User: A phenylalanine on one of the target's helices lies in the site covered by a 74-residue minibinder. The target is a response regulator from the Bacteroidota/Chlorobiota group, possibly just one domain of it.

Target sequence: MSKILIAEDEVLMLKALEFKLKKDGYQVDVAADGRQAMEKVKSNTYDLILTDIMMPFVGGMEILSYIKNDPIKKSTPVLLISAVGLENVVLEGFHLGADDFIYKPFNLNELSVRIKRYIKQNVF

Starting binder: SDPIDPNESPEKQARKRMIQILLPILSKVLYIYAAAKAKAKKGSKKGKKLEKIAAAIFKGILATMMALDAANNQ

This is the structural model for those sequences.
């Protein structure tokens, strides 16, 4: 069972993402802010990380940089959720090794399709 | 959402169909909520009112979907 971290500081969005991805058959960890997210990426192994760019204190770009600078974790796909109007940050994210960007607003079924492209189906 | 397996009970199939119907609606309400919240942060009184309404609707739909899913996983 593939394991996903969701980092999102909007509570309703986080709960909806958690529901959808668990329904899709993933094991899901949640982080309600960037500090929790960083703590979890340092102490756990994930098959994909889905993180909002804009979070208090520790943003998605810092999490991305940590993952992609780690020799073991750098192969982990990191998908960034972005608001419209952050195009320069999006370009910086691709330079740092982000695997994809998902713009708000997004459809939860569309998100599921995007995630599946980066996670190979495992036996479980 | 899960594919509908014709070998499952009619009740389980119906609950899966309902989740499939509700999921795009949940996505639209989440979108309305996010837009209203952004306007409310800028001081919009209309935005604050819509944010509260959209959040309430969103919570109701999500709770319904979670209950349907839980019933299917017994």
């Amino acid at each position: 069972m593939s394991k996903i971290l969701i980092a999102e500081d909007e509570v309703l969005m986080l709960k909806a993402l958690e529901f959808k991805l668990k329904k899709d058959g993933y094991q899901v960890d949640v982080a309600a802010d960037g500090r929790q997210a960083m703590e979890k990426v340092k102490s756990n192994t994930y098959d994909l990380i889905l993180t909002d760019i804009m979070m208090p204190f520790v943003g998605g770009m810092e999490i991305l940089s940590y993952i992609k600078n780690d020799p073991i974790k750098k192969s982990t796909p990191v998908l960034l959720i972005s608001a419209v109007g952050l195009e320069n940050v999006v370009l910086e994210g691709f330079h740092l090794g982000a695997d994809d960007f998902i713009y708000k607003p997004f459809n939860l079924n569309e998100l599921s399709v995007r995630i599946k492209r980066y996670i190979k189906q495992n036996v479980f | 959402s899960d594919p509908i397996d014709p070998n499952e009970s009619p009740e389980k199939q119906a609950r899966k169909r309902m989740i499939q119907i509700l999921l795009p609606i949940l996505s639209k309400v989440l979108y309305i909520y996010a837009a209203a919240k952004a306007k409310a942060k800028k001081g919009s009184k209309k935005g604050k009112k819509l944010e509260k309404i959209a959040a309430a609707i969103f919570k109701g739909i999500l709770a319904t979907m979670m209950a349907l899913d839980a019933a299917n996983n017994q």

How are the variants compared?

Expert: All structures, and all verdicts of stronger, weaker or unchanged binding, are computed rather than measured. Each variant is compared with the baseline, the best design so far, whose two helices face that phenylalanine, target Phe19, and the nearby surface.

User: Does the p.Tyr31Ile variant lose or gain affinity relative to the starting binder?

Expert: Neither gain nor loss is predicted. Tyr31, on the binder's first helix, rests against Pro105 in a target loop, and isoleucine does likewise, so the aromatic ring seems dispensable. Elsewhere, binder Leu62 picks up target Ala16, while binder Lys37 loses its packing against target Glu10. The baseline stays.

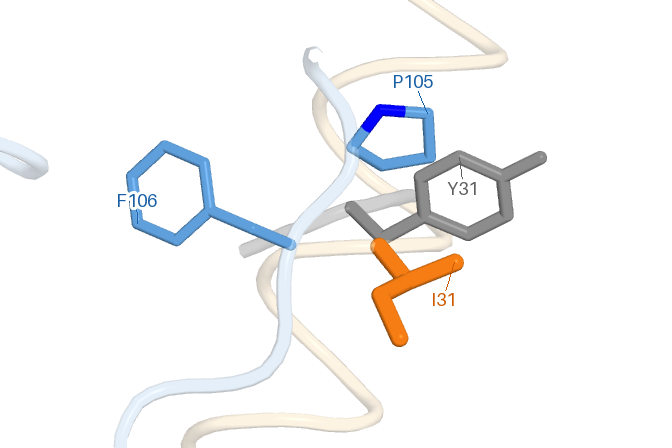
The p.Tyr31Ile substitution, with the old side chain gray, the new one orange, and target Pro105 and Phe106 blue. Each close-up shows one of several predicted models, with close polar atoms joined by dashes; the text counts only contacts that most of the models share.

User: Say we put p.Asp69Trp into the binder. Gain, loss, or no real change?

Expert: A large predicted loss. Asp69, on the second helix, lies against target Phe19 and Lys23 and forms a salt bridge with the lysine. Tryptophan removes the charge and adds bulk, and either could be responsible. The variant cannot be placed reliably on the target.

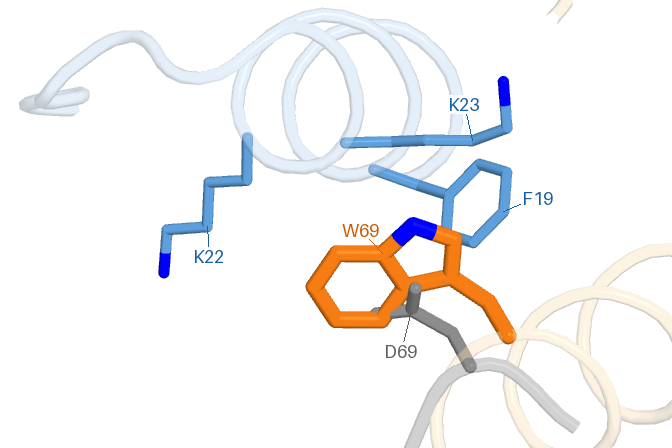
The p.Asp69Trp substitution beside target Phe19, Lys22 and Lys23.

User: Does p.Tyr31Met weaken binding?

Expert: No, predicted binding looks unaffected. Methionine keeps the tyrosine's contact with target Pro105 and also reaches target Phe106. The added contact brings no evident benefit, so Tyr31 stays.

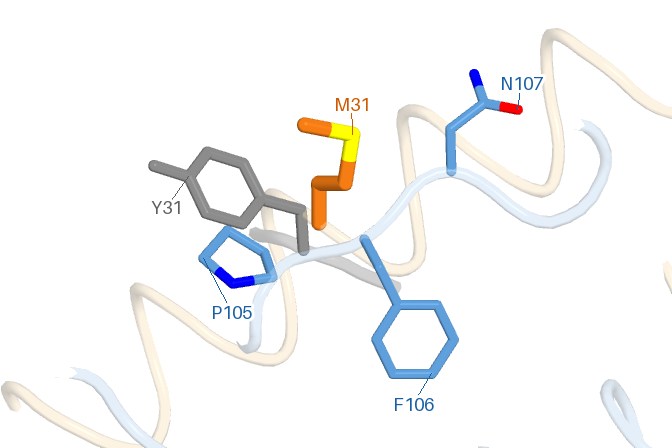
The p.Tyr31Met substitution with target Pro105, Phe106 and Asn107.

User: Does p.Asp69Tyr lose or gain affinity against the baseline?

Expert: It loses a great deal of predicted affinity, and its placement is uncertain. Like tryptophan, tyrosine cannot replace the salt bridge to target Lys23. Having target Phe19 nearby apparently does not make this a good spot for a large aromatic ring.

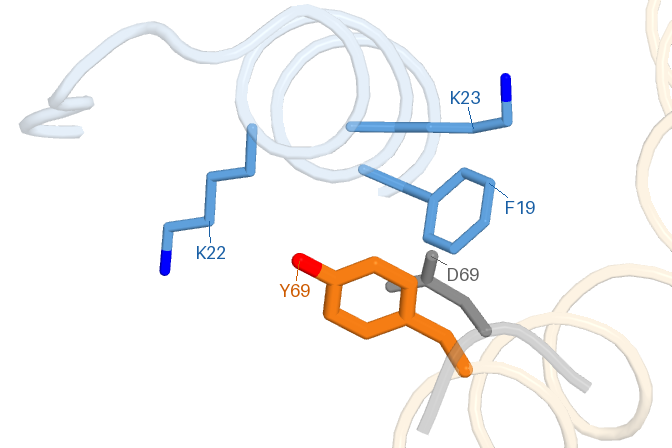
The p.Asp69Tyr substitution near target Phe19, Lys22 and Lys23.

User: Suppose the binder carries p.Ser1Leu. Gain, loss, or no real change?

Expert: No real change is expected. Ser1, in the binder's opening loop, only grazes target Lys20, Lys23 and Asp24. Leu1 makes a backbone-to-backbone hydrogen bond with target Lys23, and binder Ile19 settles against target Phe19. Such a bond needs no particular side chain, which may be why leucine offers no advantage.

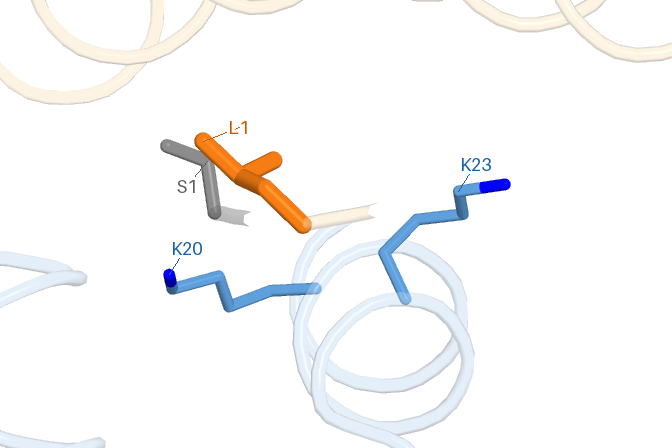
The p.Ser1Leu substitution with target Lys20 and Lys23.

User: Does p.Leu23Ser weaken binding?

Expert: Yes, it is predicted to. Binder Leu23, on the first helix, sits against target Lys20, Leu108 and Asn109. Small, polar serine probably cannot fill that space, though the modelled complex is too uncertain to show its contacts.

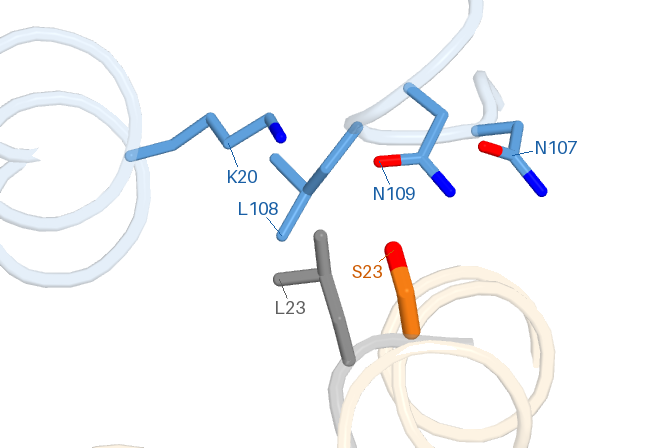
The p.Leu23Ser substitution among target Lys20, Asn107, Leu108 and Asn109.

User: Is affinity lost or gained with p.Lys37Asn?

Expert: Lost, according to the prediction. Lys37, on the first helix, lies along Glu10 in a target loop and forms a salt bridge with it. No dependable arrangement emerges for the variant, but asparagine is shorter and neutral, so losing the charge pair is a likely cause.

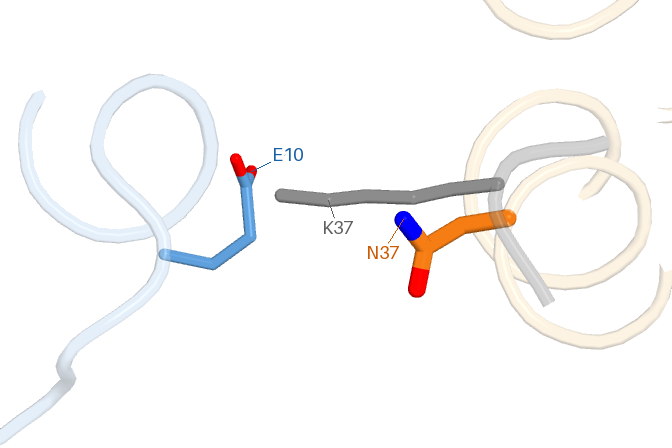
The p.Lys37Asn substitution beside target Glu10.

User: Say we introduce p.Leu62Asp. Gain, loss, or no real change?

Expert: A large computed loss. Leu62, on the second helix, nestles against target Lys15 and Phe19. Aspartate might seem a partner for the lysine, but burying a carboxylate beside a phenyl ring is usually costly. That reason is an inference, since the variant's position is unresolved.

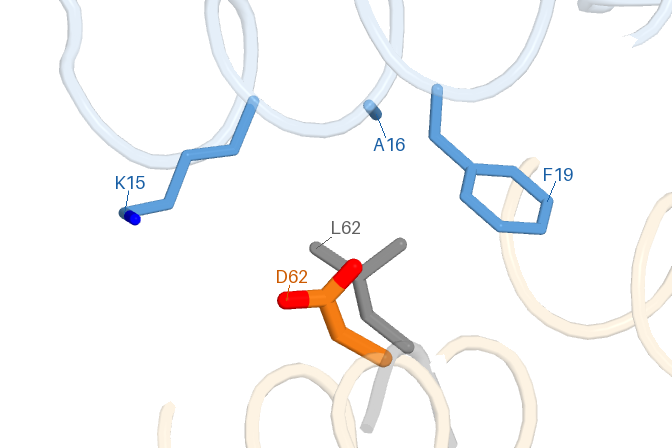
The p.Leu62Asp substitution with target Lys15, Ala16 and Phe19.

User: Does p.Lys37Ser weaken binding?

Expert: Yes, predicted binding falls sharply, with no trustworthy fit to the target. Serine, like asparagine, lacks the reach and charge to form lysine's salt bridge with target Glu10. The contacts do not explain why serine fares worse.

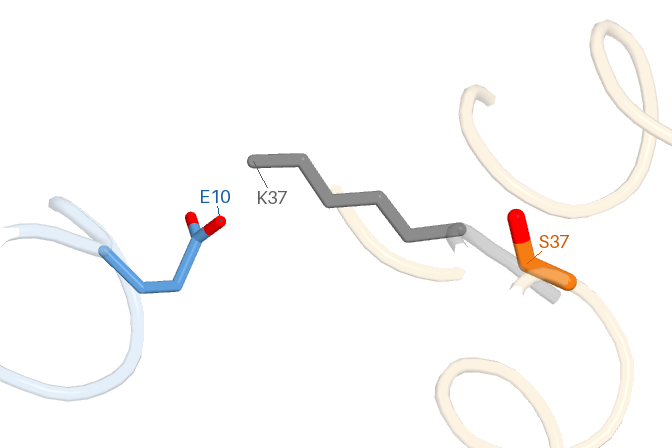
The p.Lys37Ser variant laid onto the earlier design's pose, beside target Glu10.

User: Does p.Ile19Val lose or gain affinity?

Expert: Neither, as modelled. Binder Ile19, on the first helix, merely brushes target Lys23, and valine just skims target Phe19. Binder Lys37 also loses its packing against target Glu10. Trimming so peripheral a side chain seems to matter little, and the starting design remains the baseline.

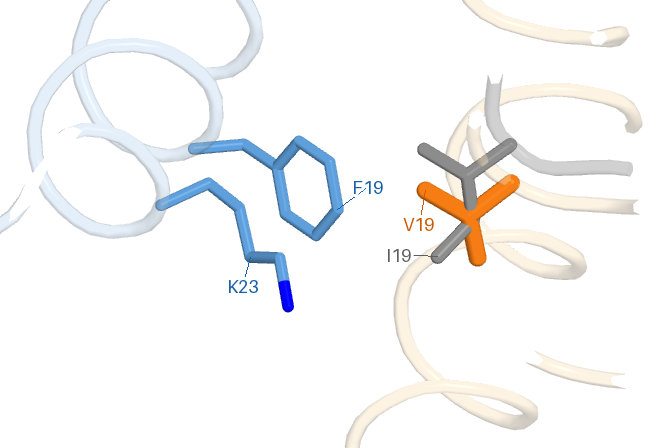
The p.Ile19Val substitution near target Phe19 and Lys23.

User: Suppose we make p.Met65Phe. Gain, loss, or no real change?

Expert: A large loss is predicted. Met65, on the second helix, leans on target Phe19. Methionine can bend around a ring, whereas a rigid phenylalanine may crowd it. The variant's geometry is too doubtful to confirm a clash.

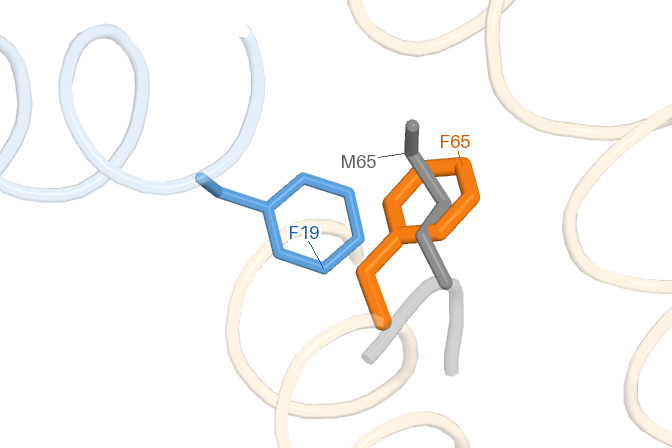
The p.Met65Phe substitution beside target Phe19.

User: Does p.Ser27Ala weaken binding?

Expert: Yes, severely, in the prediction. Ser27, on the first helix, touches target Asn107 and hydrogen-bonds to the backbone of target Leu108. Alanine lacks the hydroxyl, and the variant finds no convincing placement, which suggests that this bond helps locate the helix.

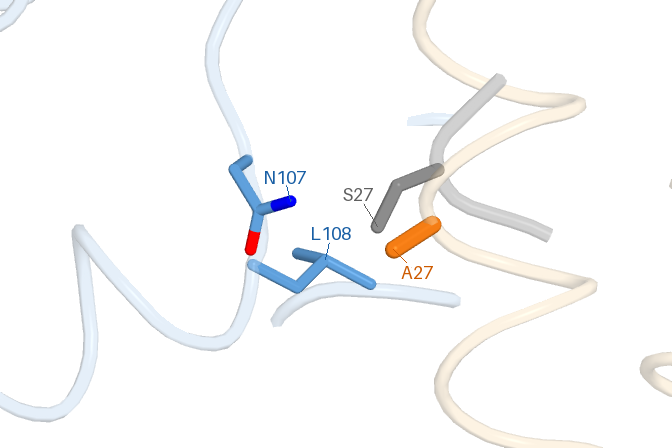
The p.Ser27Ala substitution with target Asn107 and Leu108.

User: Does p.Phe58Ala lose or gain affinity relative to the baseline?

Expert: It gains a great deal of predicted affinity and becomes the new baseline. Phe58, on the second helix, contacts target Leu12 and Ala16, while alanine keeps only Leu12. Binder Leu30 now reaches target Leu12 and binder Leu62 reaches target Ala16, although binder Lys37 loses its packing against target Glu10. The bulky ring may have been keeping its neighbours from settling onto the target helix.

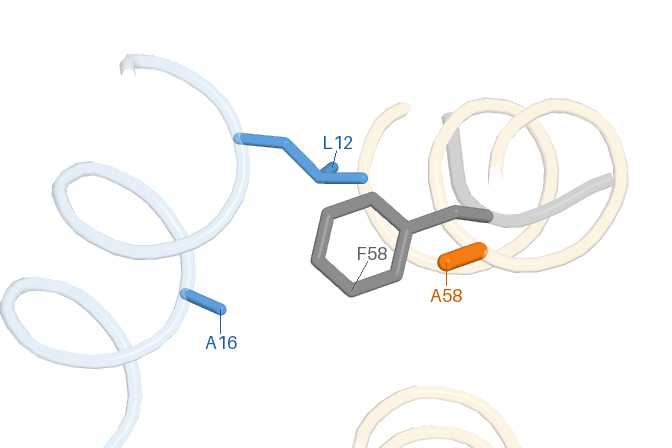
The p.Phe58Ala substitution with target Leu12 and Ala16.

User: Say we add p.Leu23Met to that. Gain, loss, or no real change?

Expert: A predicted gain, and it is carried forward. In this baseline, binder Leu23 rests only on target Lys20. Methionine spans target Phe19, Lys20 and Lys23, and binder Leu26 gains contact with target Leu108. A longer, flexible side chain plausibly fits better along the ring and the hydrocarbon stems of the lysines.

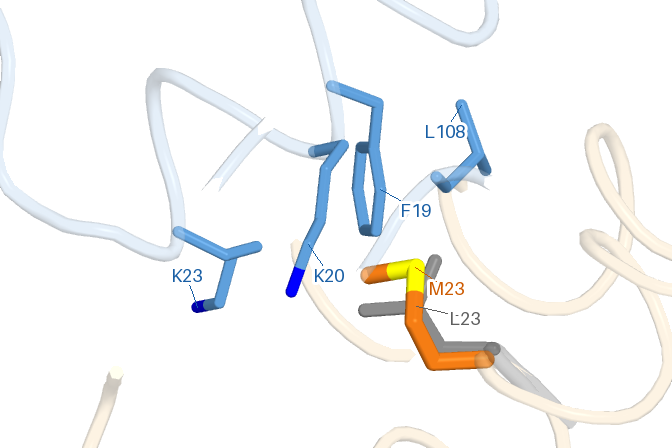
The p.Leu23Met substitution among target Phe19, Lys20, Lys23 and Leu108.

User: Does p.Ala34Gln weaken binding?

Expert: No, it strengthens predicted binding and joins the baseline. Ala34, on the first helix, touches only target Pro105. Glutamine keeps that contact, extends to target Met13 and Phe106, and hydrogen-bonds to the Phe106 backbone. Binder Tyr33 also meets target Met13. Glutamine appears long enough to fill the gap and bring its amide to the target loop.

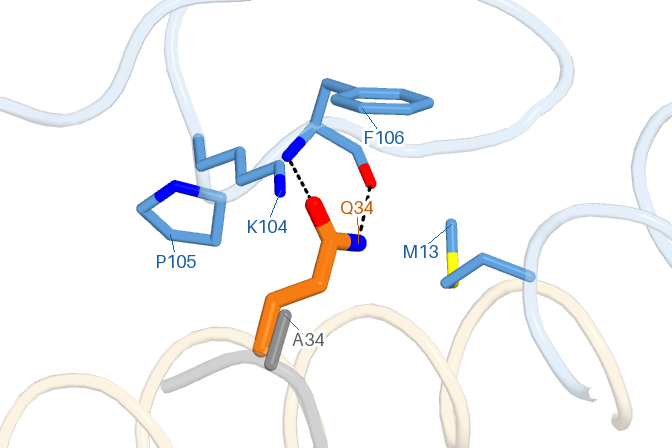
The p.Ala34Gln substitution with target Met13, Lys104, Pro105 and Phe106.

User: Is affinity lost or gained with p.Lys37Glu?

Expert: Much of the predicted affinity is lost. The salt bridge to target Glu10 disappears, and the new glutamate holds no stable contact, probably because like charges repel. Binder Ser1 also loses its backbone hydrogen bond with target Lys23, binder Met23 leaves that same lysine, and binder Tyr33 leaves target Leu12. Lys37 stays.

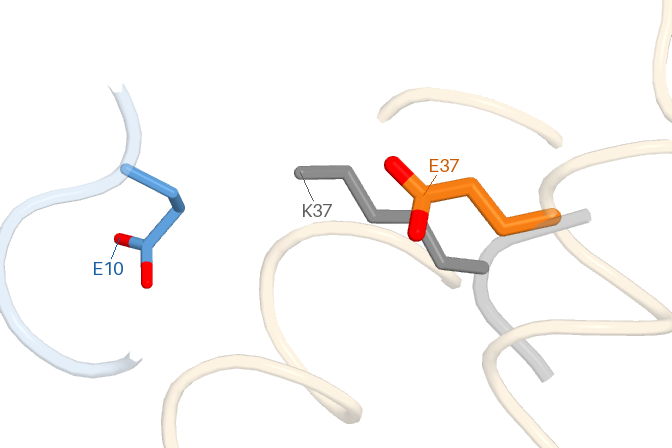
The p.Lys37Glu substitution beside target Glu10.

User: Suppose we restore the leucine with p.Met23Leu. Gain, loss, or no real change?

Expert: A large computed loss, so methionine stays. Binder Met23 covers target Phe19, Lys20 and Lys23, which branched leucine probably cannot match, and the variant cannot be positioned with confidence. The loss is larger than the earlier gain from the opposite swap. Binder Gln34 is now present, but the contacts do not explain the difference.

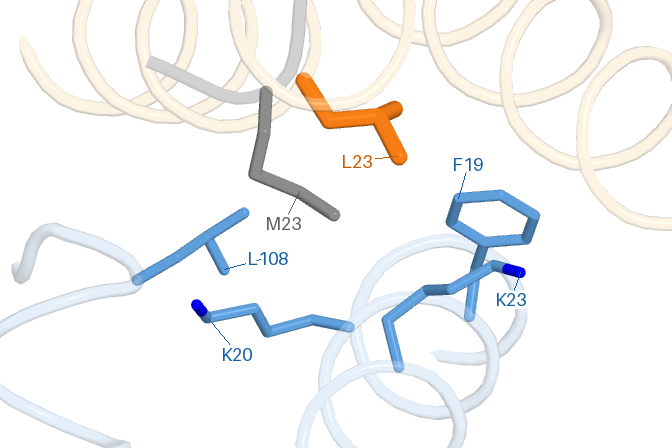
The p.Met23Leu variant laid onto the earlier design's pose, with target Phe19, Lys20, Lys23 and Leu108.

User: Does p.Ser27Asp weaken binding?

Expert: No, modelled binding looks unaffected. Here Ser27 touches target Leu108 and bonds to its backbone. Aspartate does both, and also touches target Asn107 and bonds to the backbone of target Asn109. Meanwhile binder Met23 loses target Lys23 and binder Leu26 loses target Leu108, perhaps offsetting that. Unlike alanine, serine and aspartate both have side chains that accept hydrogen bonds, which seems to be the need here. Ser27 is retained.

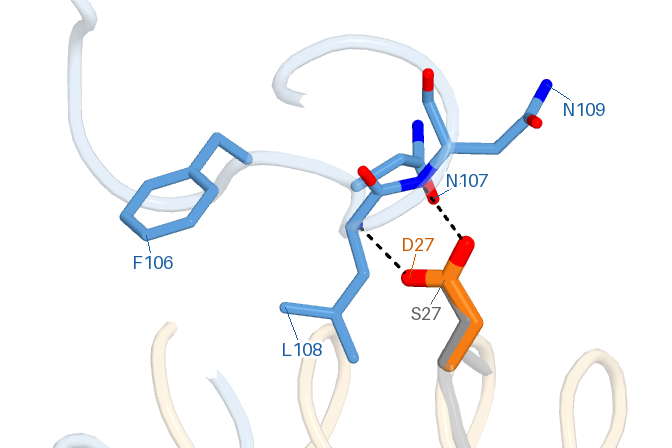
The p.Ser27Asp substitution with target Phe106, Asn107, Leu108 and Asn109.

User: Does p.Met66Leu lose or gain affinity?

Expert: Neither is predicted. Met66, on the second helix, lies against target Phe19, and leucine keeps the contact. Either hydrophobic side chain seems adequate, and the baseline is unchanged.

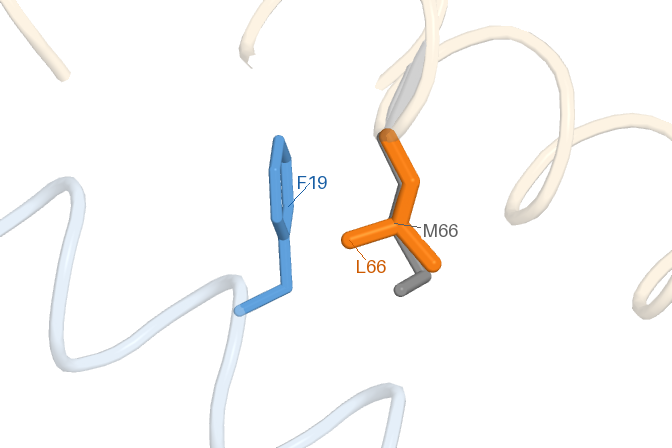
The p.Met66Leu substitution beside target Phe19.

User: Which design ranks best overall?

Expert: The one carrying p.Leu23Met + p.Ala34Gln + p.Phe58Ala. It is predicted to bind far better than the starting design, and its interface is modelled with confidence.

Its sequence: SDPIDPNESPEKQARKRMIQILMPILSKVLYIYQAAKAKAKKGSKKGKKLEKIAAAIAKGILATMMALDAANNQ

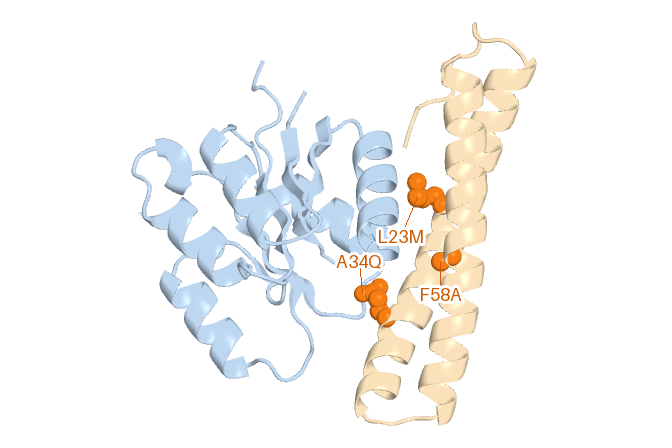
The whole final complex, with the target pale blue, the binder pale orange, and side chains that differ from the start as orange spheres.

User: What does this target want from a binder?

Expert: The predictions favor a closely fitted hydrophobic face with a salt bridge at each end. Binder Met23, Leu62, Met65 and Met66 gather around target Phe19, with methionine preferred over leucine at 23. Binder position 58, facing target Leu12, does much better with small alanine than with phenylalanine. For the salt bridges, they favor positive Lys37 opposite target Glu10 and negative Asp69 opposite target Lys23.

They also favor polar side chains that reach the target's backbone: serine or aspartate at binder position 27 for target Leu108, and glutamine at 34 for target Phe106. Binder positions 1, 19, 31 and 66 tolerate the hydrophobic replacements tried, without benefit.

In the binder, the predictions argue against large aromatic rings at 58, 65 and 69, a neutral or negative residue at 37, aspartate at 62, serine at 23, and a side chain at 27 that cannot form a hydrogen bond.